# Substitutions in an antibody Fv against a bacterial carrier domain-containing protein

The target is a bacterial carrier domain-containing protein: MEQLDTTIFEALLAVAPEADPAALDPERPFRDQIDIDSVDFLNFVLGLEKRLNISVPDLEYPQLSTLAGCRAFLARAVESC

The starting antibody Fv, with heavy (H:) and light (L:) chains each numbered sequentially: VH: QVQLQESGPGLVKPSETLSLTCTVSGFSVSSYELHWVRQAPGKGLEWLGVIDKKGKTSYNTPFTSRLTISVDTSKNQFSLKLSSVTAADTAVYYCARTEKLTFDHWGQGTLVTVSS VL: EIVLTQSPDFQSVTPKEKVTITCRASQSDFDNVHWYQQKPDQSPKLLIKHVTTLESGIPSRFSGSGSGTDFTLTINSLEAEDAATYYCQQRGPGSITFGQGTKLEIK

In silico complex, binder last:
Amino acid sequence: MEQLDTTIFEALLAVAPEADPAALDPERPFRDQIDIDSVDFLNFVLGLEKRLNISVPDLEYPQLSTLAGCRAFLARAVESC
Amino acid sequence: QVQLQESGPGLVKPSETLSLTCTVSGFSVSSYELHWVRQAPGKGLEWLGVIDKKGKTSYNTPFTSRLTISVDTSKNQFSLKLSSVTAADTAVYYCARTEKLTFDHWGQGTLVTVSS
Amino acid sequence: EIVLTQSPDFQSVTPKEKVTITCRASQSDFDNVHWYQQKPDQSPKLLIKHVTTLESGIPSRFSGSGSGTDFTLTINSLEAEDAATYYCQQRGPGSITFGQGTKLEIK
């Protein structure tokens, strides 16, 4: 669980180096809290896929727009692999 | 060269099941998310559903009780079944694939008419 | 559920003119809108992906812009072959949504 958070924050900082992960509201979209655009968000998800060696279904991309959503999705995805 | 092609009957009677097959070449059905999209005459595009790389399906809400999407890896095909059809289901049906959130390749489309 | 509303529904246009088509999302998600062109009796063709990126082989007269809930497709010098219907597309939670379409015809 802490390792998933570390991975999420690393992928997020790669596209938004100025972000403070400790200050994130887990229930609000990243785009409402930090300065990322749609290409940055795509690269965030691709970064998660690479770091965790998983494939995120296209329909699940919106769930990954919040920290809480990332935690929930990735906990399931990692257990299935 | 990536290609998708729809096949199936062009005429289906009301209350029966519409059945279509998409044959793909240039890629494996197991390597991409695969979709069905339809277009009623003179109308816009309507997404029906998807089957993902692991075989999990997701359907547009109006179709959840009538729609089945399946894949046959050995034939490199995926299929649509839509039960209990009415005239409102008359449309051109497209198979398509997505890569990184976009529909990058589409079949030619096949017209299915629901008529007595 | 996200609704995409395009404007205008229809426009009669003159070659060489600049044409602007808008797409408005009912709510802001992750701002990832794509544009497709469909000519009569043909399947849709991807033009613009991820708001601004031209698909390979698409003429540079096409461009995309926007953020939040408002997105625009621009044709900077219309050619006769651009007469078609244009659709925006976005993903919502568990679904995919297309705009209702914008039909361009040559005057």
């Amino acid at each position: 669980m802490e390792q998933l958070d570390t991975t999420i924050f690393e992928a997020l900082l790669a596209v938004a180096p100025e972000a403070d992960p400790a200050a994130l509201d887990p229930e609000r979209p990243f785009r409402d809290q930090i300065d990322i655009d749609s290409v940055d968000f795509l690269n965030f998800v691709l970064g998660l896929e690479k770091r965790l060696n998983i494939s995120v279904p296209d329909l699940e991309y919106p769930q990954l727009s919040t920290l809480a959503g990332c935690r929930a999705f990735l906990a399931r995805a990692v257990e299935s692999c | 060269q990536v290609q998708l092609q729809e096949s199936g009957p062009g005429l289906v009677k009301p209350s029966e099941t519409l059945s279509l097959t998409c044959t793909v070449s240039g890629f494996s059905v197991s390597s991409y998310e695969l979709h069905w999209v339809r277009q009623a005459p003179g109308k816009g595009l309507e997404w029906l559903g998807v089957i993902d790389k692991k075989g999990k399906t997701s359907y547009n809400t109006p179709f959840t009780s009538r729609l089945t999407i399946s894949v046959d890896t050995s034939k490199n095909q995926f299929s649509l079944k839509l039960s209990s059809v009415t005239a409102a289901d008359t449309a051109v049906y497209y198979c398509a694939r997505t890569e990184k959130l976009t529909f990058d390749h589409w079949g030619q489309g096949t017209l299915v008419t629901v008529s007595s | 559920e996200i609704v995409l509303t395009q404007s205008p529904d229809f426009q009669s246009v003159t070659p060489k003119e600049k044409v602007t088509i808008t797409c408005r999302a009912s709510q802001s998600d992750f701002d990832n809108v794509h544009w497709y062109q469909q000519k009569p009796d043909q399947s849709p063709k991807l033009l613009i992906k991820h708001v601004t990126t031209l698909e390979s082989g698409i003429p540079s007269r096409f461009s995309g812009s926007g953020s939040g809930t408002d997105f625009t497709l621009t044709i900077n010098s219309l050619e006769a072959e651009d007469a078609a219907t244009y659709y925006c597309q976005q993903r919502g939670p568990g679904s995919i949504t297309f705009g209702q379409g914008t039909k361009l015809e040559i005057k």

Every structure and every effect on binding here is a computed estimate, plausible but never measured.

## The binding loops of both chains

Design 1. What consequence does H:L101T, in CDR-H3, have for predicted binding to the target?

Result: Predicted binding becomes weaker. Threonine is shorter and more polar than leucine, but neither this variant nor the starting antibody can be placed reliably on the target, so no particular contact explains the decline.

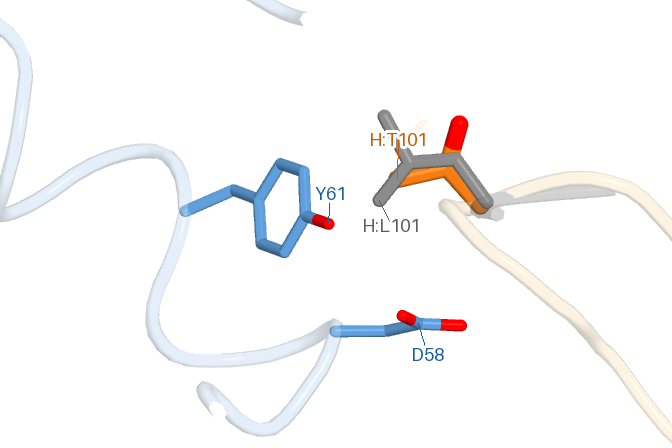
H:L101T is shown with target Asp58 and Tyr61, with the old side chain in gray, the new one in orange and target residues in blue. In every panel, a dashed line is a polar contact in that particular model; the discussion ignores those that don't recur across predictions.

Design 2. True or false: H:K53G in CDR-H2, together with L:D29G and L:D31Y in CDR-L1, strengthens predicted binding.

Result: False; binding is expected to be weaker than at the start. Three charged side chains give way to two flexible glycines and an aromatic ring. The binding mode remains uncertain, and the effects cannot be separated.

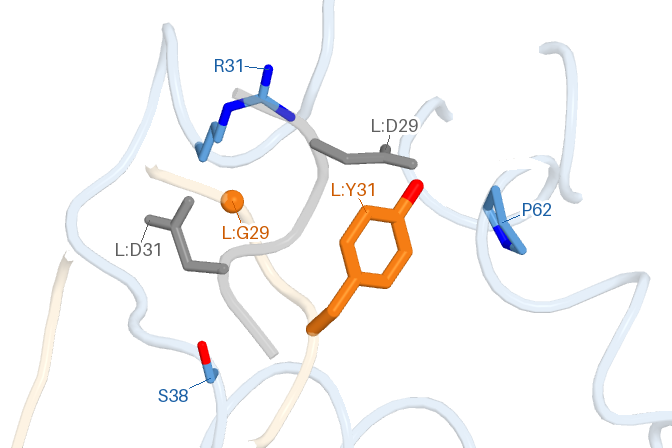
L:D31Y and L:D29G are shown with target Arg31, Ser38 and Pro62.

Design 3. Describe the change in predicted affinity resulting from L:N32K in CDR-L1.

Result: Predicted affinity falls. A long, positively charged side chain replaces a neutral amide, with no dependable interface to show why that hurts.

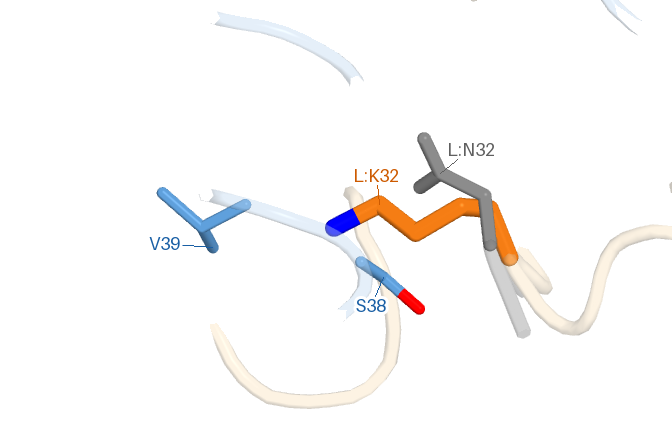
L:N32K is shown with target Ser38 and Val39.

Design 4. What does L:D31E, in CDR-L1, do to modelled binding?

Result: Modelled binding weakens. Glutamate keeps the negative charge and extends its reach by one carbon, but the antibody still has no settled position on the target.

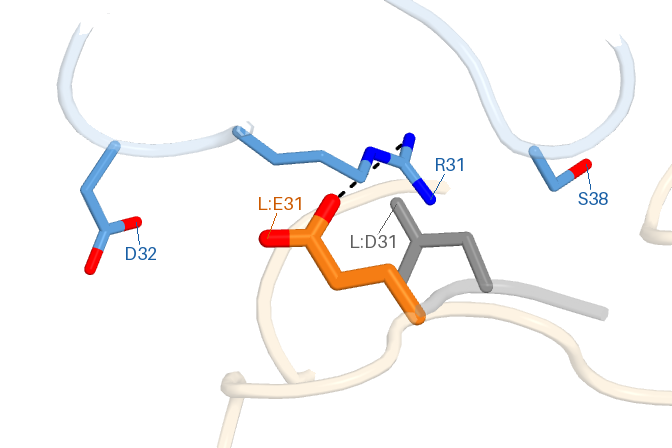
L:D31E is shown with target Arg31, Asp32 and Ser38.

Design 5. True or false: L:P93R, in CDR-L3, improves predicted binding.

Result: False; predicted binding gets weaker. A rigid proline becomes a flexible, charged arginine. The docking is too doubtful to tie the loss to either property.

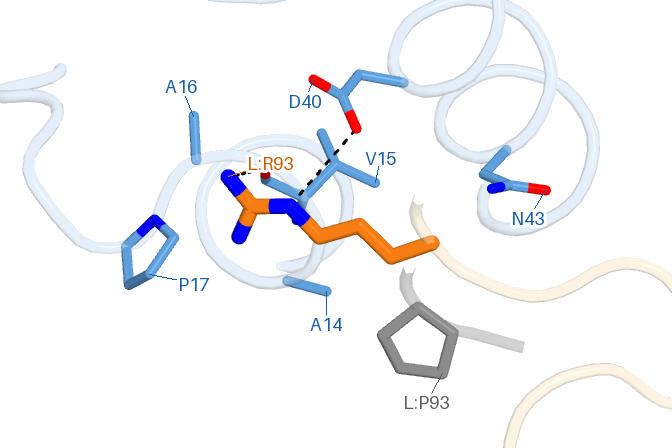
L:P93R is shown with target residues including Pro17, Asp40 and Asn43, with the old binder laid onto the new pose.

Design 6. How does predicted affinity change with L:D31Y alone?

Result: Predicted affinity drops. Without the glycines of design 2, this CDR-L1 tyrosine still fares worse than the starting aspartate, and its contacts cannot be assigned with confidence.

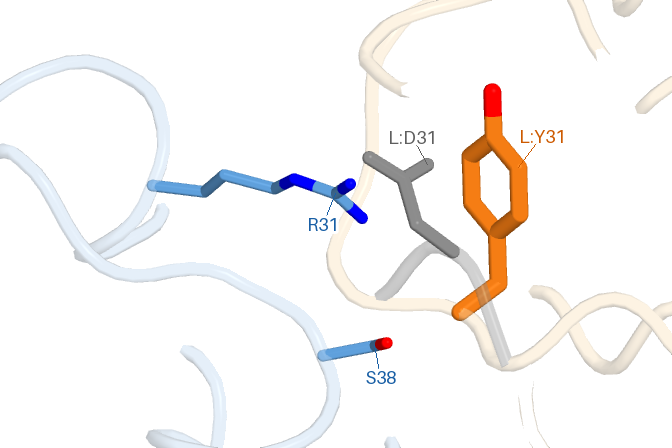
L:D31Y is shown with target Arg31 and Ser38.

Design 7. What consequence do H:E33Y in CDR-H1, H:K56R in CDR-H2 and L:P93Y in CDR-L3 have together?

Result: Binding is predicted to weaken. The set adds two aromatic rings, removes an acid and exchanges one basic residue for another. The complex stays poorly defined, and no single substitution can be blamed.

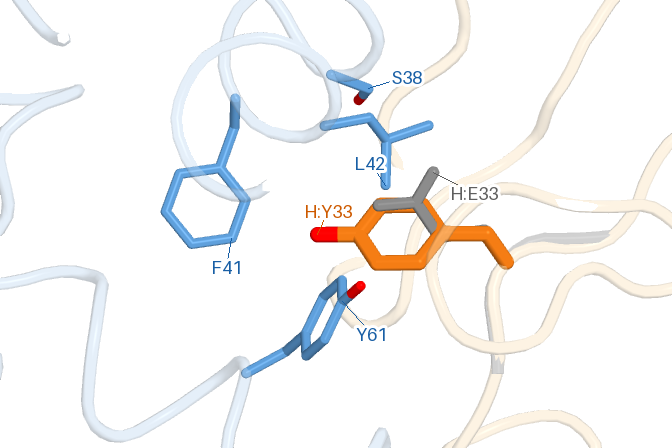
H:E33Y is shown with target Ser38, Phe41, Leu42 and Tyr61, with the old binder laid onto the new pose.

Design 8. True or false: combining H:D52Y in CDR-H2, H:T98I in CDR-H3 and L:V51I in CDR-L2 strengthens predicted binding.

Result: False; computed binding is weaker. All three substitutions add nonpolar bulk, yet no trustworthy orientation emerges to explain their effect.

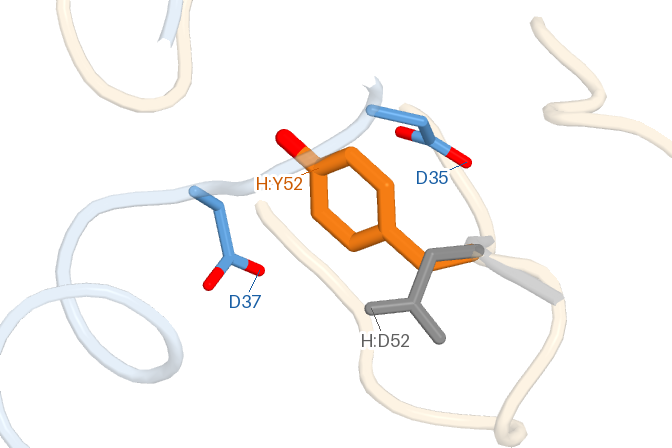
H:D52Y is shown with target Asp35 and Asp37, with the old binder laid onto the new pose.

## CDR-L3 and CDR-L2

Design 9. Describe the change in predicted affinity resulting from L:G94A in CDR-L3.

Result: Predicted affinity falls. Alanine may restrict a backbone shape that glycine allows, though there is no reliable complex to support that guess. The starting antibody remains the best design so far.

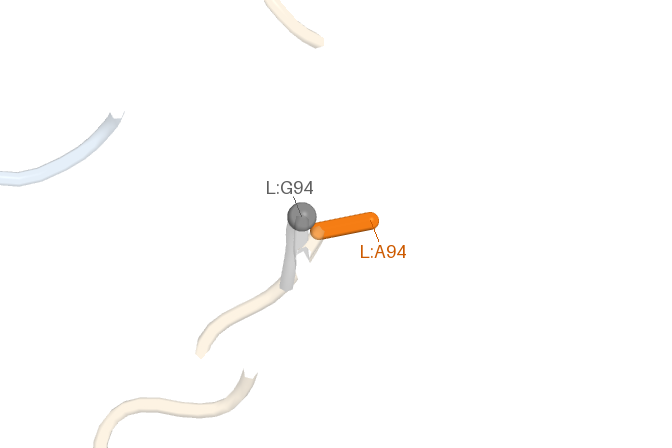
L:G94A is shown with the old binder laid onto the new pose and no target residue close enough to draw.

Design 10. What consequence does L:R91V, in CDR-L3, have for predicted binding?

Result: Predicted binding becomes far stronger. With L:Arg91 the antibody has no well-defined place on the target. With L:Val91 it does, and the valine rests against target Leu59 and Pro62 in a helical stretch.

A compact hydrophobic side chain suits these nonpolar partners. Arginine would probably crowd the patch or bury a charge there, so its removal may matter as much as the new contacts. L:R91V is carried forward.

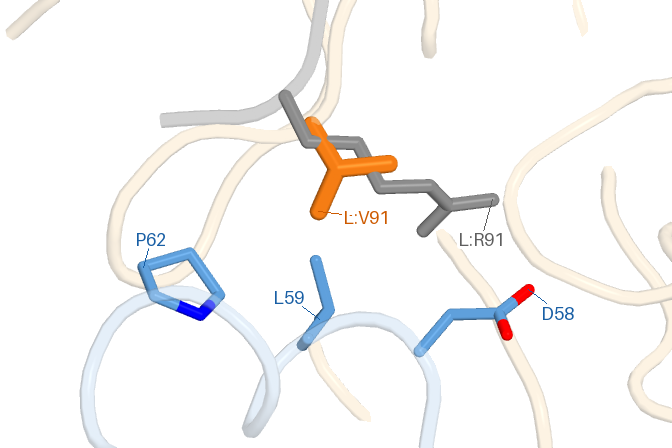
L:R91V is shown with target Asp58, Leu59 and Pro62.

Design 11. True or false: adding L:P93Y, in CDR-L3, to the best design so far strengthens predicted binding.

Result: False; predicted binding is essentially unchanged. Proline and tyrosine both lie against target Pro62, so the larger ring finds no new partner. A backbone hydrogen bond from L:Ser28 to target Arg31 also disappears, with little net effect. L:Pro93 stays.

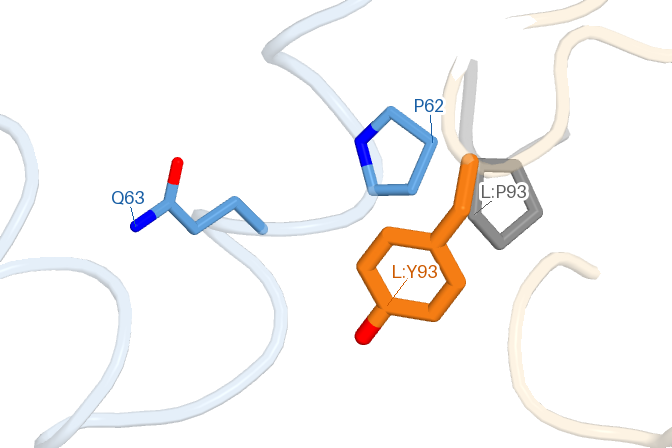
L:P93Y is shown with target Pro62 and Gln63.

Design 12. Describe the change in predicted affinity resulting from L:T53V in CDR-L2.

Result: Predicted affinity rises. L:Thr53 makes no consistent contact with the target, whereas L:Val53 just grazes target Val39. Replacing a hydroxyl with a methyl keeps the branched shape and may suit this hydrophobic neighbor, although so faint a contact explains the gain only in part. L:T53V joins L:R91V in the best design so far.

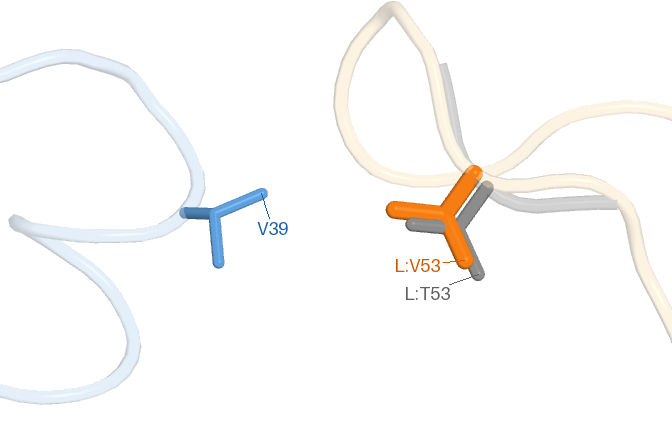
L:T53V is shown with target Val39.

## The heavy-chain loops and their light-chain neighbors

Design 13. What does H:K100H, in CDR-H3, do to modelled binding?

Result: Very little; modelled binding is about the same. H:Lys100 sits against target Leu42 and Leu46 and forms a salt bridge with target Glu49. Histidine keeps both leucine contacts and gives up the salt bridge. This suggests that the charge pair adds little, as often happens when water competes for both partners. The lysine stays in the best design so far.

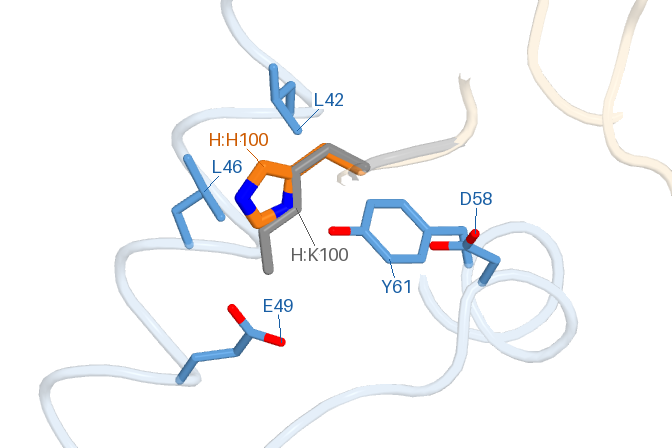
H:K100H is shown with target residues including Leu42, Leu46 and Glu49.

Design 14. True or false: H:L101Q in CDR-H3, L:F30V in CDR-L1 and L:I96Y in CDR-L3 together strengthen predicted binding.

Result: False; predicted binding gets much weaker. H:Gln101 retains the leucine's contacts with target Asp58 and Tyr61, including the backbone hydrogen bond to Asp58, but is more polar. L:Phe30 lies against target Pro62, which the smaller valine scarcely reaches.

L:Ile96 only brushes target Leu59, while L:Tyr96 presses against it and hydrogen bonds to target Asp58. Meanwhile, H:Thr98 loses its own hydrogen bond to that aspartate. Poorer cover of the proline and a disturbed polar network could both outweigh the new contacts, but the causes are not isolated. None of these substitutions is kept.

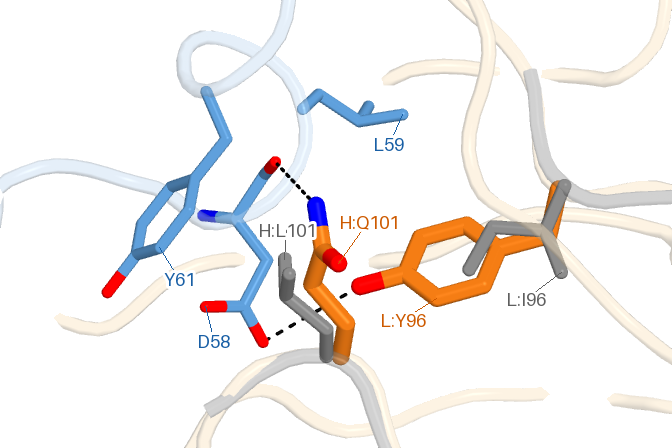
H:L101Q and L:I96Y are shown with target Asp58, Leu59 and Tyr61.

Design 15. Describe the change in predicted affinity resulting from H:E33L in CDR-H1.

Result: Predicted affinity falls sharply. H:Glu33 fits against target Pro57 and Asp58 and hydrogen bonds to the backbone of Asp58, despite lying near that residue's negative charge. With leucine, the antibody can no longer be placed reliably at all.

Leucine removes the like-charge pairing, but its side chain cannot accept a hydrogen bond. The likely lesson is that this bond helps position the antibody and is worth more than the repulsion costs. H:Glu33 stays.

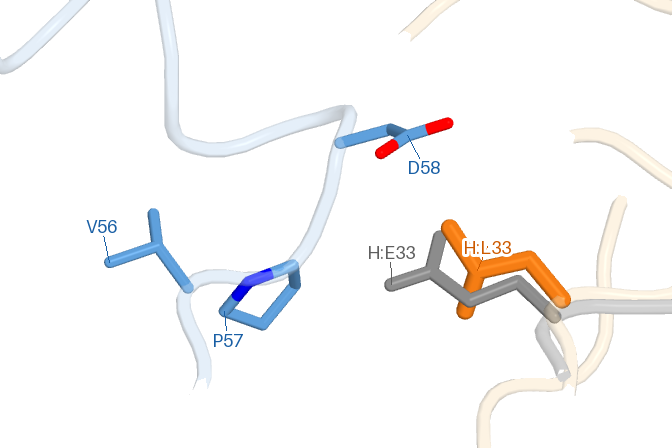
H:E33L is shown with target Val56, Pro57 and Asp58.

Design 16. What consequence do H:S58T in CDR-H2, H:K100H in CDR-H3 and L:D31F in CDR-L1 have together?

Result: Binding is predicted to become stronger. L:Asp31 contacts target Arg31 and forms a salt bridge with it. L:Phe31 gives up that bridge but nestles among target Phe30, Arg31, Ile36, Phe41 and Ser65, keeping the backbone hydrogen bond to target Ser38. H:Thr58, with its extra methyl, makes fuller contact with target Leu59 than serine does. H:His100 still meets target Leu42 but loses the lysine's contacts with Leu46 and Glu49. Elsewhere, L:Val51 settles against target Ser38, and L:Asp29 comes near the like charge of target Asp32.

Since H:K100H alone changes little, the gain plausibly comes from the phenyl ring filling a largely hydrophobic site, from the threonine, or from both. A similar ring, L:D31Y, fares worse in design 6, perhaps because of its hydroxyl or because that antibody lacks L:Val91 and a settled binding mode. All three substitutions are carried forward.

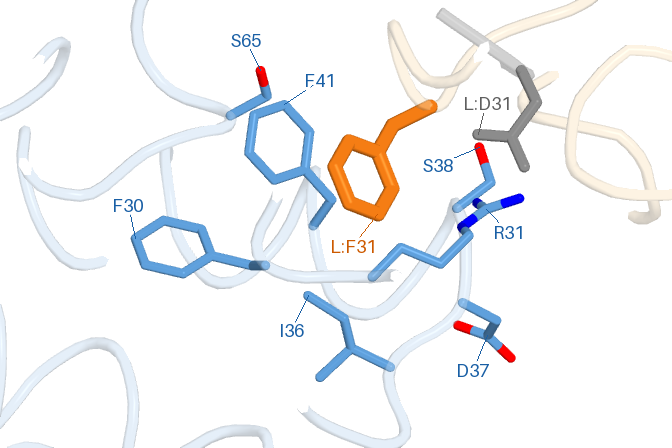
L:D31F is shown with target residues including Phe30, Arg31, Ile36, Ser38, Phe41 and Ser65.

Design 17. True or false: H:L101S in CDR-H3, L:V51A in CDR-L2 and L:P93R in CDR-L3 together improve predicted binding.

Result: False; predicted binding weakens. H:Ser101 keeps the contact and backbone hydrogen bond with target Asp58 but loses the leucine's contact with target Tyr61. L:Ala51 and L:Arg93 only skim target Ser38 and Pro62, respectively, where valine and proline fit closely.

L:Asp29 loses its contact with target Pro29 and its unfavorable closeness to target Asp32. Hydrogen bonds appear from H:His100 to target Tyr61 and from the L:Ser28 backbone to target Arg31. These gains apparently fail to offset the looser packing, though each substitution's share is unknown. The set is not kept.

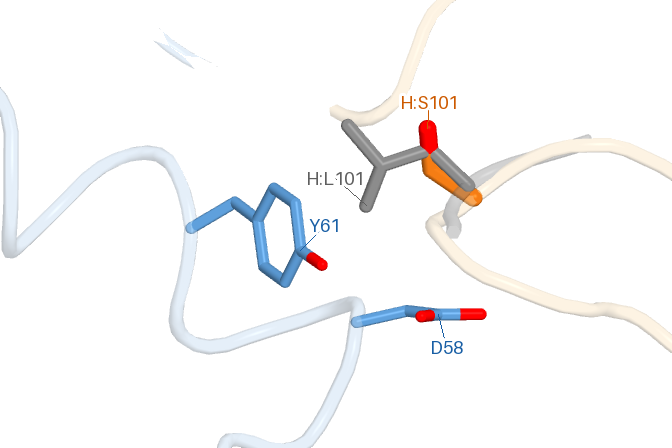
H:L101S is shown with target Asp58 and Tyr61.

## The whole interface

Design 16 is the best overall, carrying H:S58T, H:K100H, L:D31F, L:T53V and L:R91V. It is predicted to bind far better than the starting antibody, and its interface is modelled with confidence.

Its sequence: VH: QVQLQESGPGLVKPSETLSLTCTVSGFSVSSYELHWVRQAPGKGLEWLGVIDKKGKTTYNTPFTSRLTISVDTSKNQFSLKLSSVTAADTAVYYCARTEHLTFDHWGQGTLVTVSS VL: EIVLTQSPDFQSVTPKEKVTITCRASQSDFFNVHWYQQKPDQSPKLLIKHVTVLESGIPSRFSGSGSGTDFTLTINSLEAEDAATYYCQQVGPGSITFGQGTKLEIK

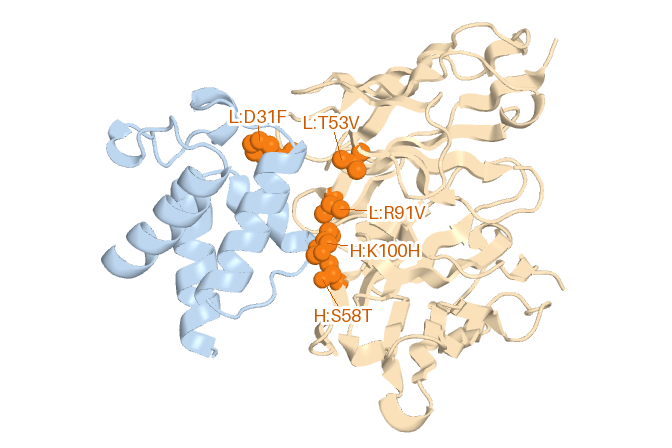
The final complex is shown with the target in pale blue, the binder in pale orange and the side chains that differ from the start as orange spheres.

The predictions favor nonpolar cover for target Leu59 and Pro62. A compact hydrophobic residue at L:91 gives the largest gain, with L:Phe30, L:Pro93 and H:Thr58 sharing that patch. With L:Val91 present, the favored combination also sets a phenyl ring at L:31 against target Phe30, Ile36 and Phe41. Valine is preferred to threonine at L:53, although it is at most a marginal contact.

Around target Asp58, the predictions favor well-placed hydrogen bonds from the H:Glu33 carboxylate, the H:Thr98 hydroxyl and the backbone of H:Leu101, whose side chain also reaches target Tyr61. Further polar links join H:Lys53 to target Ser55 and L:Asp29 to target Arg31. L:Val51 meets target Ser38, while L:His50 and H:His100 cover target Leu42, with lysine serving about as well at H:100 when compared alone.

The predictions argue against arginine at L:91, against trading H:Glu33 for a hydrophobic residue to relieve a like charge, and against combinations that shrink or make polar the packing side chains at L:30, L:51 and H:101, even when new hydrogen bonds appear in return.